Antibody substitutions against an Acidocella Roadblock/LAMTOR2 domain-containing protein

This site mixes acidic, basic and hydrophobic side chains, many on loops. A binder must cover the nonpolar surfaces without stranding charged groups away from water or a partner. Because the structures and outcomes here are computed rather than measured, read every effect on binding as a prediction.

Target: MSGNGIQEAVTAALADVPGCLAIAFIDISAGVALHIGTATELPPQVQDHLPAASAGLFDHEGLALFDAQISGAAAVKPPRELIANTDTSTHVFLRGKIYPDYGAVFVCSKDANFGYLLYKARAALAQIEAAF

Starting antibody Fv: VH: QVQLQQSGPELEKPGASVKISCKASGYTFTDYFINWVKQSHGKSLEWIGLIDPDNGITSYNQKFRGKATLTVDKSSSTAYMDLLSLTSEDSAVYFCARREVGTGYLDYWGSGTPVTVSS VL: DIELTQSPAIMSASPGEKVTMTCSASSSVRYIHWYQQKSGTSPKRWIYDTSNLSSGVPGRFSGSGSGNSYSLTISSVEAEDDATYYCQQGRRPPATFGSGTKVEIK

Structure prediction before any mutation:
């Protein structure tokens, strides 16, 4: 197998994750996308800002510090999964399990059962990391 | 006590295949990745790949695609590596090693399995 | 692939001496991990995430660095430190190792 398997995995995820409108695989530490896939045309401004905005959420300082204080943990760990529901869409932010400096962002319509959506998004991340 | 117990030394002919086992104990097998590493001549270390025991998904170093196949048996907490079409260049010590989710390091290593491919 | 270059390949030291070995990455990595391997044995995780000592590692060991350049220092070597030390990155696939620094204690 040669070529860019990440693109193939992102394309497959667009078809497999219910209601998925966009997927980005990003370098969280750099705030840049390695790959973006869309099922619908997005405004250029959205595509340009998505990686940096997503990186800020993945590394949200306040949540990580609060969680460490509740648990009594000595080390502050960044969030692994974040879910944000808007009036129109569900955003799922999944930090890499193998490569934690990277993560996947899923922008989905609110039509699907959330548990199933999350299950499919987690499976998609695993396939993207396997192709990375 | 985390332990990774590997199968014993193998002596094979060119063209043969070998299956190496790595039995895990002392932790929840499906919570950690199992990685495989080749050590040639007691010096260079090469990452072969890893497997997630929870779902069987693998990630391979492209150098070893078609050479190595990684599998797991959850019921016995055992990881396996098949090496195919052996040549003398496959003669090495092979280690399994545990990798915690969300890290980049190998925290516990198996005992190692020497593989010798003779003419 | 990210290449890790270790230097020196071999060094000799007398007990009590300070030794430093380096690991240089071809691209920026966030962390370097170090493994100690004694002859005929499996590697052991020695230092992880650049500067954290594994349990049981003597305090004379330290790790430091950032970006492309990392080091392992033994402040006052002892006979038991006779081993080969490998650096490793896991930030990007494939995970890669340096070729090792063999430390020989007189």
């Amino acid at each position: 197998m040669s070529g860019n398997g990440i693109q193939e995995a992102v394309t497959a995820a667009l078809a497999d994750v219910p209601g998925c409108l966009a997927i980005a695989f990003i370098d969280i530490s750099a705030g840049v996308a390695l790959h973006i896939g869309t099922a619908t045309e997005l405004p250029p401004q959205v595509q340009d800002h998505l990686p940096a905005a997503s990186a800020g959420l993945f590394d949200h300082e306040g949540l990580a510090l609060f969680d460490a204080q509740i648990s009594g943990a000595a080390a502050v760990k960044p969030p692994r999964e974040l879910i944000a529901n808007t009036d129109t869409s569900t955003h799922v932010f999944l930090r890499g399990k193998i490569y934690p400096d990277y993560g996947a962002v899923f922008v989905c319509s609110k039509d699907a059962n959330f548990g199933y959506l999350l299950y499919k998004a987690r499976a998609a991340l695993a396939q993207i990391e396997a192709a990375f | 006590q985390v332990q990774l117990q590997q199968s014993g030394p193998e002596l094979e002919k060119p063209g043969a295949s070998v299956k190496i086992s790595c039995k895990a104990s002392g932790y929840t097998f499906t919570d950690y990745f199992i990685n495989w590493v080749k050590q040639s001549h007691g010096k260079s270390l090469e990452w072969i790949g890893l497997i997630d025991p929870d779902n069987g998904i693998t990630s391979y170093n492209q150098k070893f695609r078609g050479k190595a196949t990684l599998t797991v048996d959850k019921s016995s907490s055992t990881a396996y590596m098949d090496l195919l079409s052996l040549t003398s260049e496959d003669s090495a010590v092979y280690f399994c090693a545990r990798r915690e989710v969300g890290t980049g390091y190998l925290d516990y290593w198996g005992s190692g399995t020497p593989v010798t491919v003779s003419s | 692939d990210i290449e890790l270059t270790q230097s020196p390949a071999i060094m000799s030291a007398s007990p009590g001496e300070k030794v430093t070995m380096t690991c240089s990455a071809s691209s920026s990595v966030r962390y370097i991990h170090w493994y100690q391997q004694k002859s005929g044995t499996s590697p052991k995780r020695w230092i992880y995430d650049t500067s954290n000592l594994s349990s049981g590692v003597p305090g004379r060991f330290s790790g430091s660095g950032s970006g492309n350049s990392y080091s392992l220092t033994i402040s006052s070597v002892e006979a038991e430190d006779d081993a080969t030390y490998y650096c490793q990155q896991g930030r990007r696939p494939p995970a890669t190792f340096g070729s090792g620094t063999k430390v020989e204690i007189k």

HC and LC mark the binder's heavy and light chains, each numbered sequentially. Each round modifies the parent, the best design so far.

Round 1. Problem: Does LC R30G give stronger binding than the parent? Solution: No, predicted binding is about the same. This CDR-L1 position loses its salt bridge to target D101, and HC D52 loses its bridge to target K97, while LC Y31 settles against D101. The arginine appears dispensable, but the parent stays.

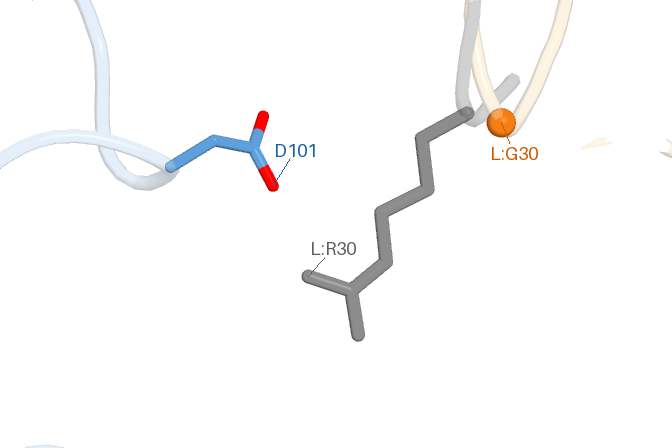
LC R30G near target D101, with the old side chain gray, the new one orange and target residues blue. Here and below, any dashes link polar atoms that lie close in one sampled model; the text follows the consensus of the predictions, so the two can differ.

Round 2. Problem: Could you say whether HC G102M is favourable? Solution: It is predicted to be neutral. In CDR-H3, glycine only grazes target P100, whereas methionine lies against target P78 and P100. The added nonpolar contact brings no evident benefit and is not kept.

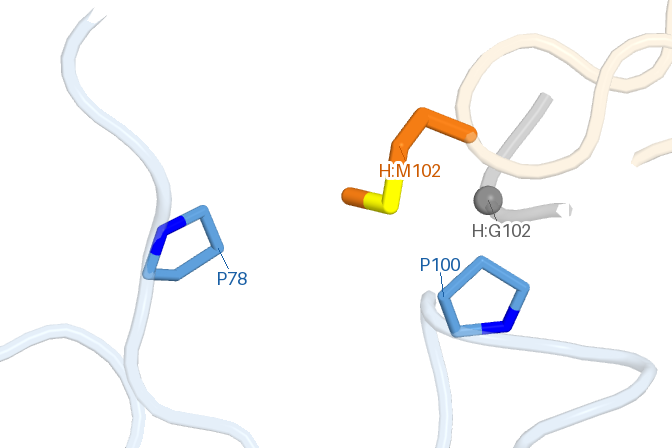
HC G102M with target P78 and P100, the old binder overlaid on the new pose.

Round 3. Problem: What does HC V101T/G102Y do to binding? Solution: It leaves predicted binding essentially unchanged. Threonine brushes target P100, where valine has no steady contact, and tyrosine reaches target K77, P78 and P100. LC R30 also gains hydrogen bonding to target S29. Neither substitution is carried forward.

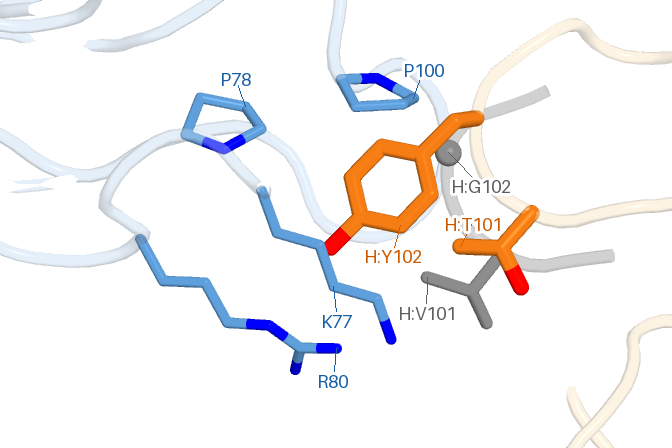
HC V101T/G102Y with target K77, P78, R80 and P100, the old binder overlaid on the new pose.

Round 4. Problem: Does LC R30Y strengthen binding? Solution: No, predicted binding weakens sharply, and it is discarded. Arginine pairs with target D101, but the tyrosine variant cannot be placed reliably, so its contacts are unknown. Since glycine is tolerated here, the bulky ring is a likelier cause than the lost charge.

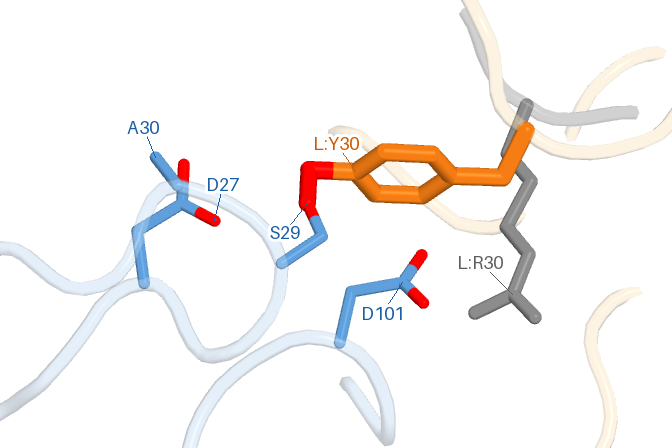
LC R30Y with target D27, S29, A30 and D101.

Round 5. Problem: Is LC R91K a favourable substitution? Solution: It is neutral in the model. In CDR-L3, arginine forms salt bridges with target D27 and D101 and hydrogen bonds with target S29 and Y102. Lysine keeps the D27 bridge and rests against D101 and Y102, which apparently suffices. The parent keeps arginine.

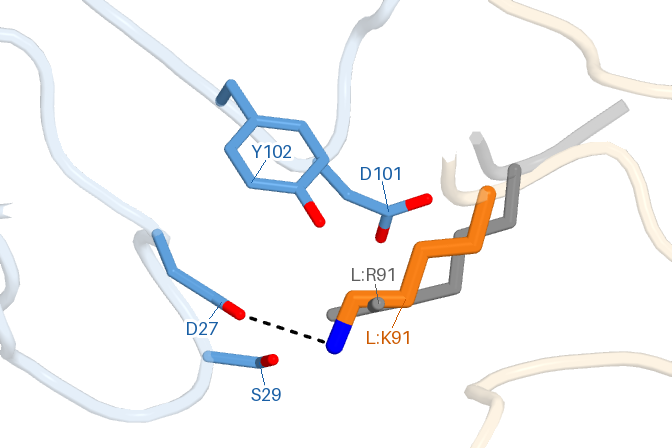
LC R91K with target D27, S29, D101 and Y102.

Round 6. Problem: How does LC A95P affect binding? Solution: It enhances predicted binding and becomes the parent. Alanine has no steady target contact, and proline only skims target Y99. Elsewhere, HC S59 now meets target A130 and hydrogen-bonds to its backbone. Proline restricts backbone motion, so the gain may come from steadying CDR-L3.

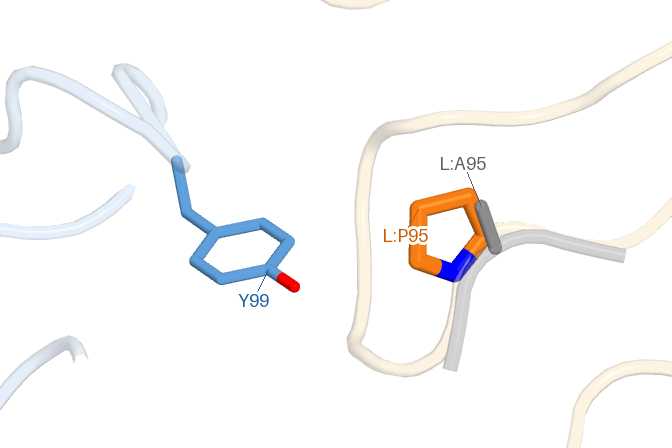
LC A95P beside target Y99.

Round 7. Problem: Does HC V101P/G104T bind more strongly than the parent? Solution: Yes, stronger binding is predicted, and both are kept. Proline loosens the contact valine now makes with target K97, while threonine meets target P100, which glycine does not steadily reach. HC S59 trades target A130 for a hydrogen bond to Y99, and LC Y31 hydrogen-bonds to target D101 as LC R30's bridge disappears. A stiffer CDR-H3 or the added packing could help, but neither substitution can be credited alone.

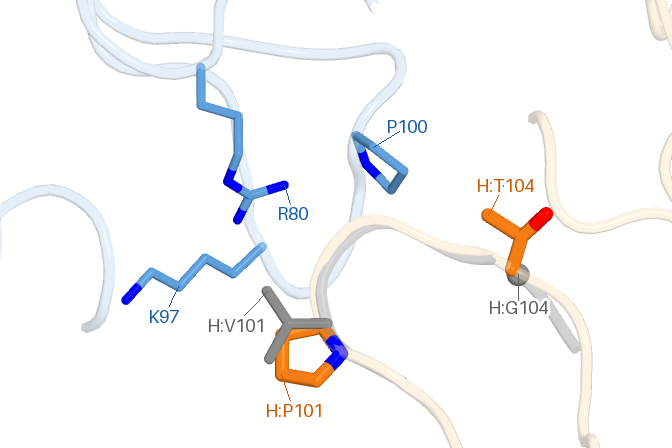
HC V101P/G104T with target R80, K97 and P100.

Round 8. Problem: Would you call HC S59R/LC R92W favourable? Solution: The prediction is neutral, so the parent stands. In CDR-H2, arginine retains serine's hydrogen bond to target Y99, lies along I98 and A130, and bonds to the backbone of A130 and F132. Tryptophan, like the arginine it replaces, hardly reaches target D27 and Y102. LC R91 loses its hydrogen bonds to target S29 and Y102, perhaps offsetting the gains.

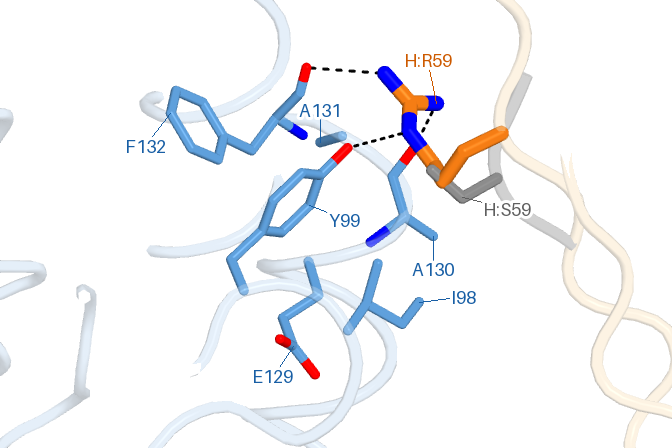
HC S59R with target I98, Y99, A130 and F132.

Round 9. Problem: What does HC I57V do to binding? Solution: Computed binding hardly moves, and isoleucine stays. Both side chains sit lightly against target A126, Q127 and A130, and valine also brushes I98. A methyl group seems to matter little at this loose CDR-H2 contact.

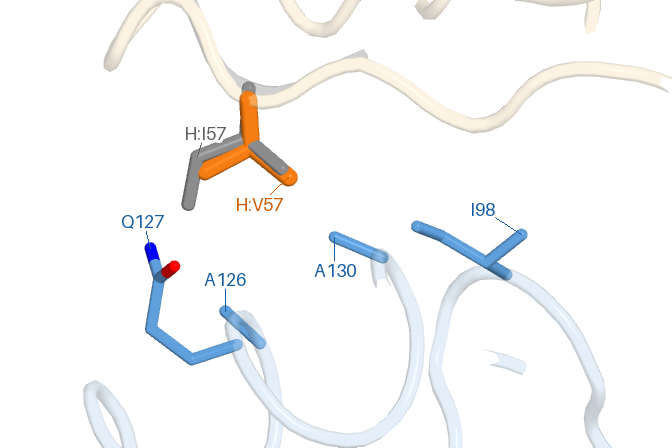
HC I57V with target I98, A126, Q127 and A130.

Round 10. Problem: Does LC P94L produce stronger binding? Solution: No, it is predicted to be much weaker and is dropped. Neither residue steadily touches the target, so direct contacts cannot explain this. Hydrogen bonds from HC S59 to target Y99 and LC Y31 to target D101 vanish, although HC E100 gains a salt bridge with target R80. The proline probably holds CDR-L3 in shape.

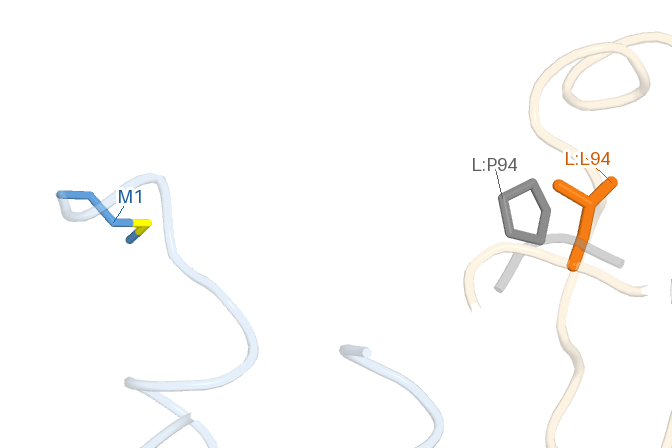
LC P94L with target M1.

Round 11. Problem: Can you say whether LC R92Y is favourable? Solution: It is expected to be neither helpful nor harmful. Like arginine, tyrosine only grazes target D27 and Y102. LC R91 loses its hydrogen bonds to target S29 and Y102, while LC R30 gains one to S29. This position seems peripheral, and the parent remains.

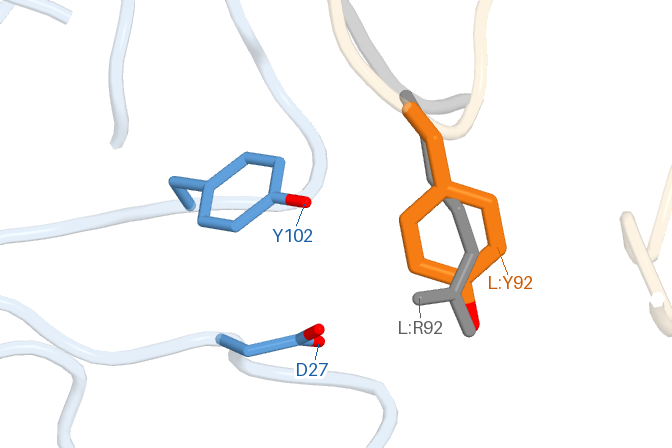
LC R92Y with target D27 and Y102.

Round 12. Problem: What effect does HC S59I/LC P93L have? Solution: It impairs predicted binding and is set aside. Isoleucine lies against target I98 and A130 but cannot supply serine's hydrogen bond to Y99. Proline nestles among target M1, Y99, Y102 and F132, whereas leucine retains only Y99. HC L50 also leaves target I98. Either substitution, or both, could be responsible.

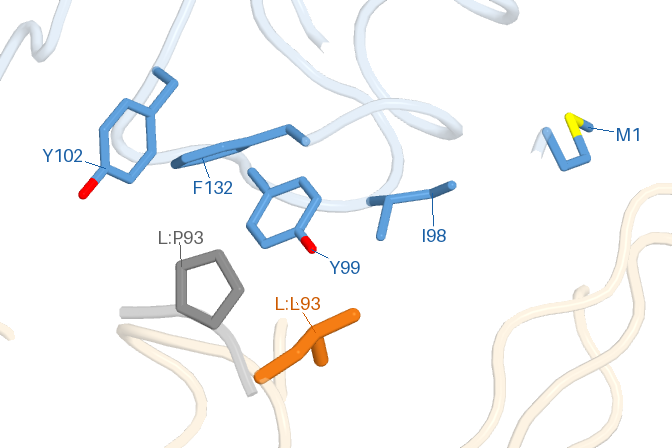
LC P93L with target M1, I98, Y99, Y102 and F132.

Round 13. Problem: Does HC G102Y improve on the parent's binding? Solution: Yes, stronger binding is predicted, making this the new parent. Tyrosine preserves glycine's backbone hydrogen bond with target K97 and adds packing against R80, R95, G96 and K97. Aromatic rings suit the long stems and cationic tips of basic side chains. In round 3, alongside HC V101T, tyrosine touches a different patch without benefit, so its value probably depends on the surrounding loop.

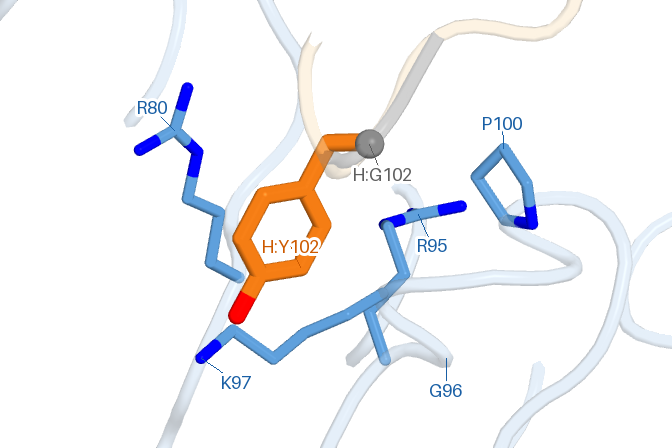
HC G102Y with target R80, R95, G96, K97 and P100.

Round 14. Problem: Is HC F33G/L50F favourable for binding? Solution: It is modelled as neutral and is not adopted. Glycine gives up the CDR-H1 ring's packing against target K97 and I98, while phenylalanine replaces leucine against I98. HC R99 shifts its hydrogen bond from the target I98 backbone to that of K97. The new ring may compensate for the lost one.

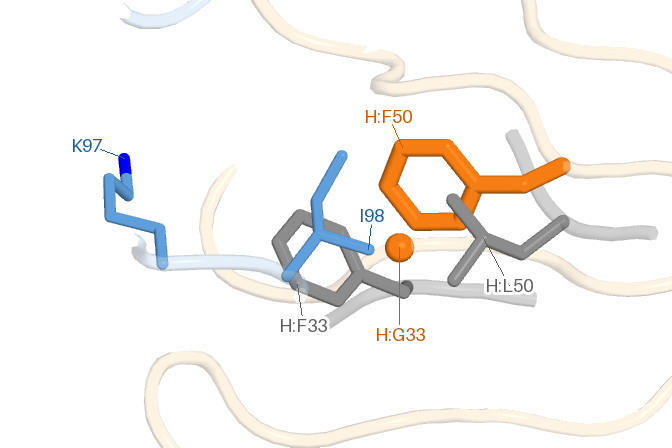
HC F33G/L50F with target K97 and I98.

Round 15. Problem: What does HC T58M/LC R91Y do to binding? Solution: Predicted binding stays about level, as the parent's. Methionine, like threonine, just brushes target A130. Tyrosine replaces arginine's salt bridge to target D27 with a hydrogen bond and packing, stays against D101, and bonds to Y102 through its own backbone. A positive charge here seems optional, at least in this pairing. Neither substitution is kept.

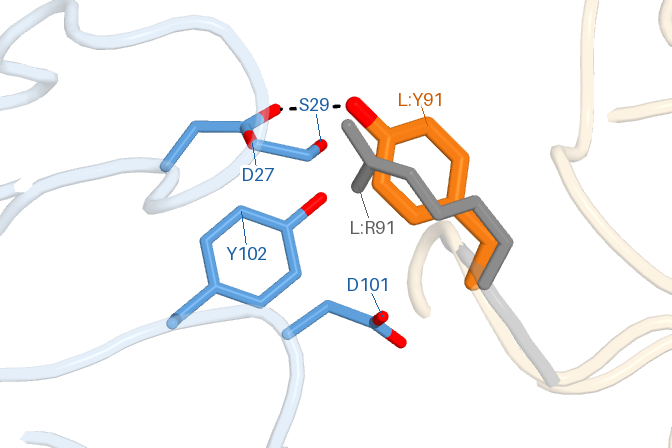
LC R91Y with target D27, S29, D101 and Y102.

The best design comes from round 13 and carries HC V101P/G102Y/G104T and LC A95P. It is predicted to bind far better than the start, with a confidently modelled interface.

Final design: VH: QVQLQQSGPELEKPGASVKISCKASGYTFTDYFINWVKQSHGKSLEWIGLIDPDNGITSYNQKFRGKATLTVDKSSSTAYMDLLSLTSEDSAVYFCARREPYTTYLDYWGSGTPVTVSS VL: DIELTQSPAIMSASPGEKVTMTCSASSSVRYIHWYQQKSGTSPKRWIYDTSNLSSGVPGRFSGSGSGNSYSLTISSVEAEDDATYYCQQGRRPPPTFGSGTKVEIK

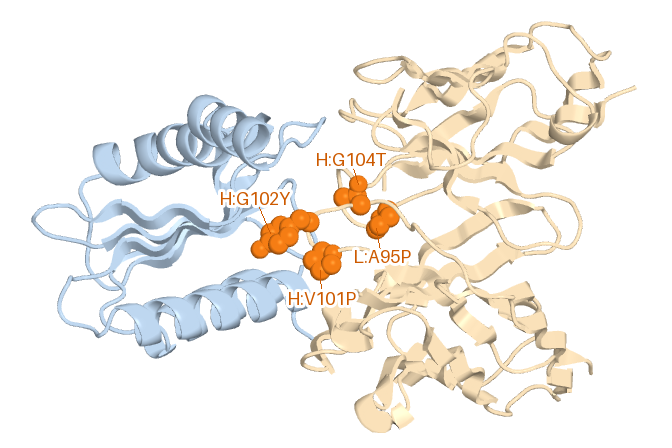
The final complex, with the target pale blue, the binder pale orange and side chains that differ from the start as orange spheres.

What does this target want? The predictions favour a binder that encloses the target loop from G96 to D101. HC F33 and L50 give nonpolar cover to target I98, and HC R99 bonds to its backbone. HC Y102 lays an aromatic ring along target R80, R95 and K97, in a loop carrying HC P101 and T104, the latter against target P100. Hydrogen-bonding side chains at HC 59 and LC 31 serve target Y99 and D101, while LC 91 accommodates arginine, lysine or tyrosine as a donor to target D27.

The models also favour the prolines at LC 93 to 95, the first against target aromatic rings and the others probably shaping the loop. They argue against LC R30Y, LC P94L and the HC S59I/LC P93L pair, and show no clear reward for the substitutions tried at HC 57, HC 58 or LC 92.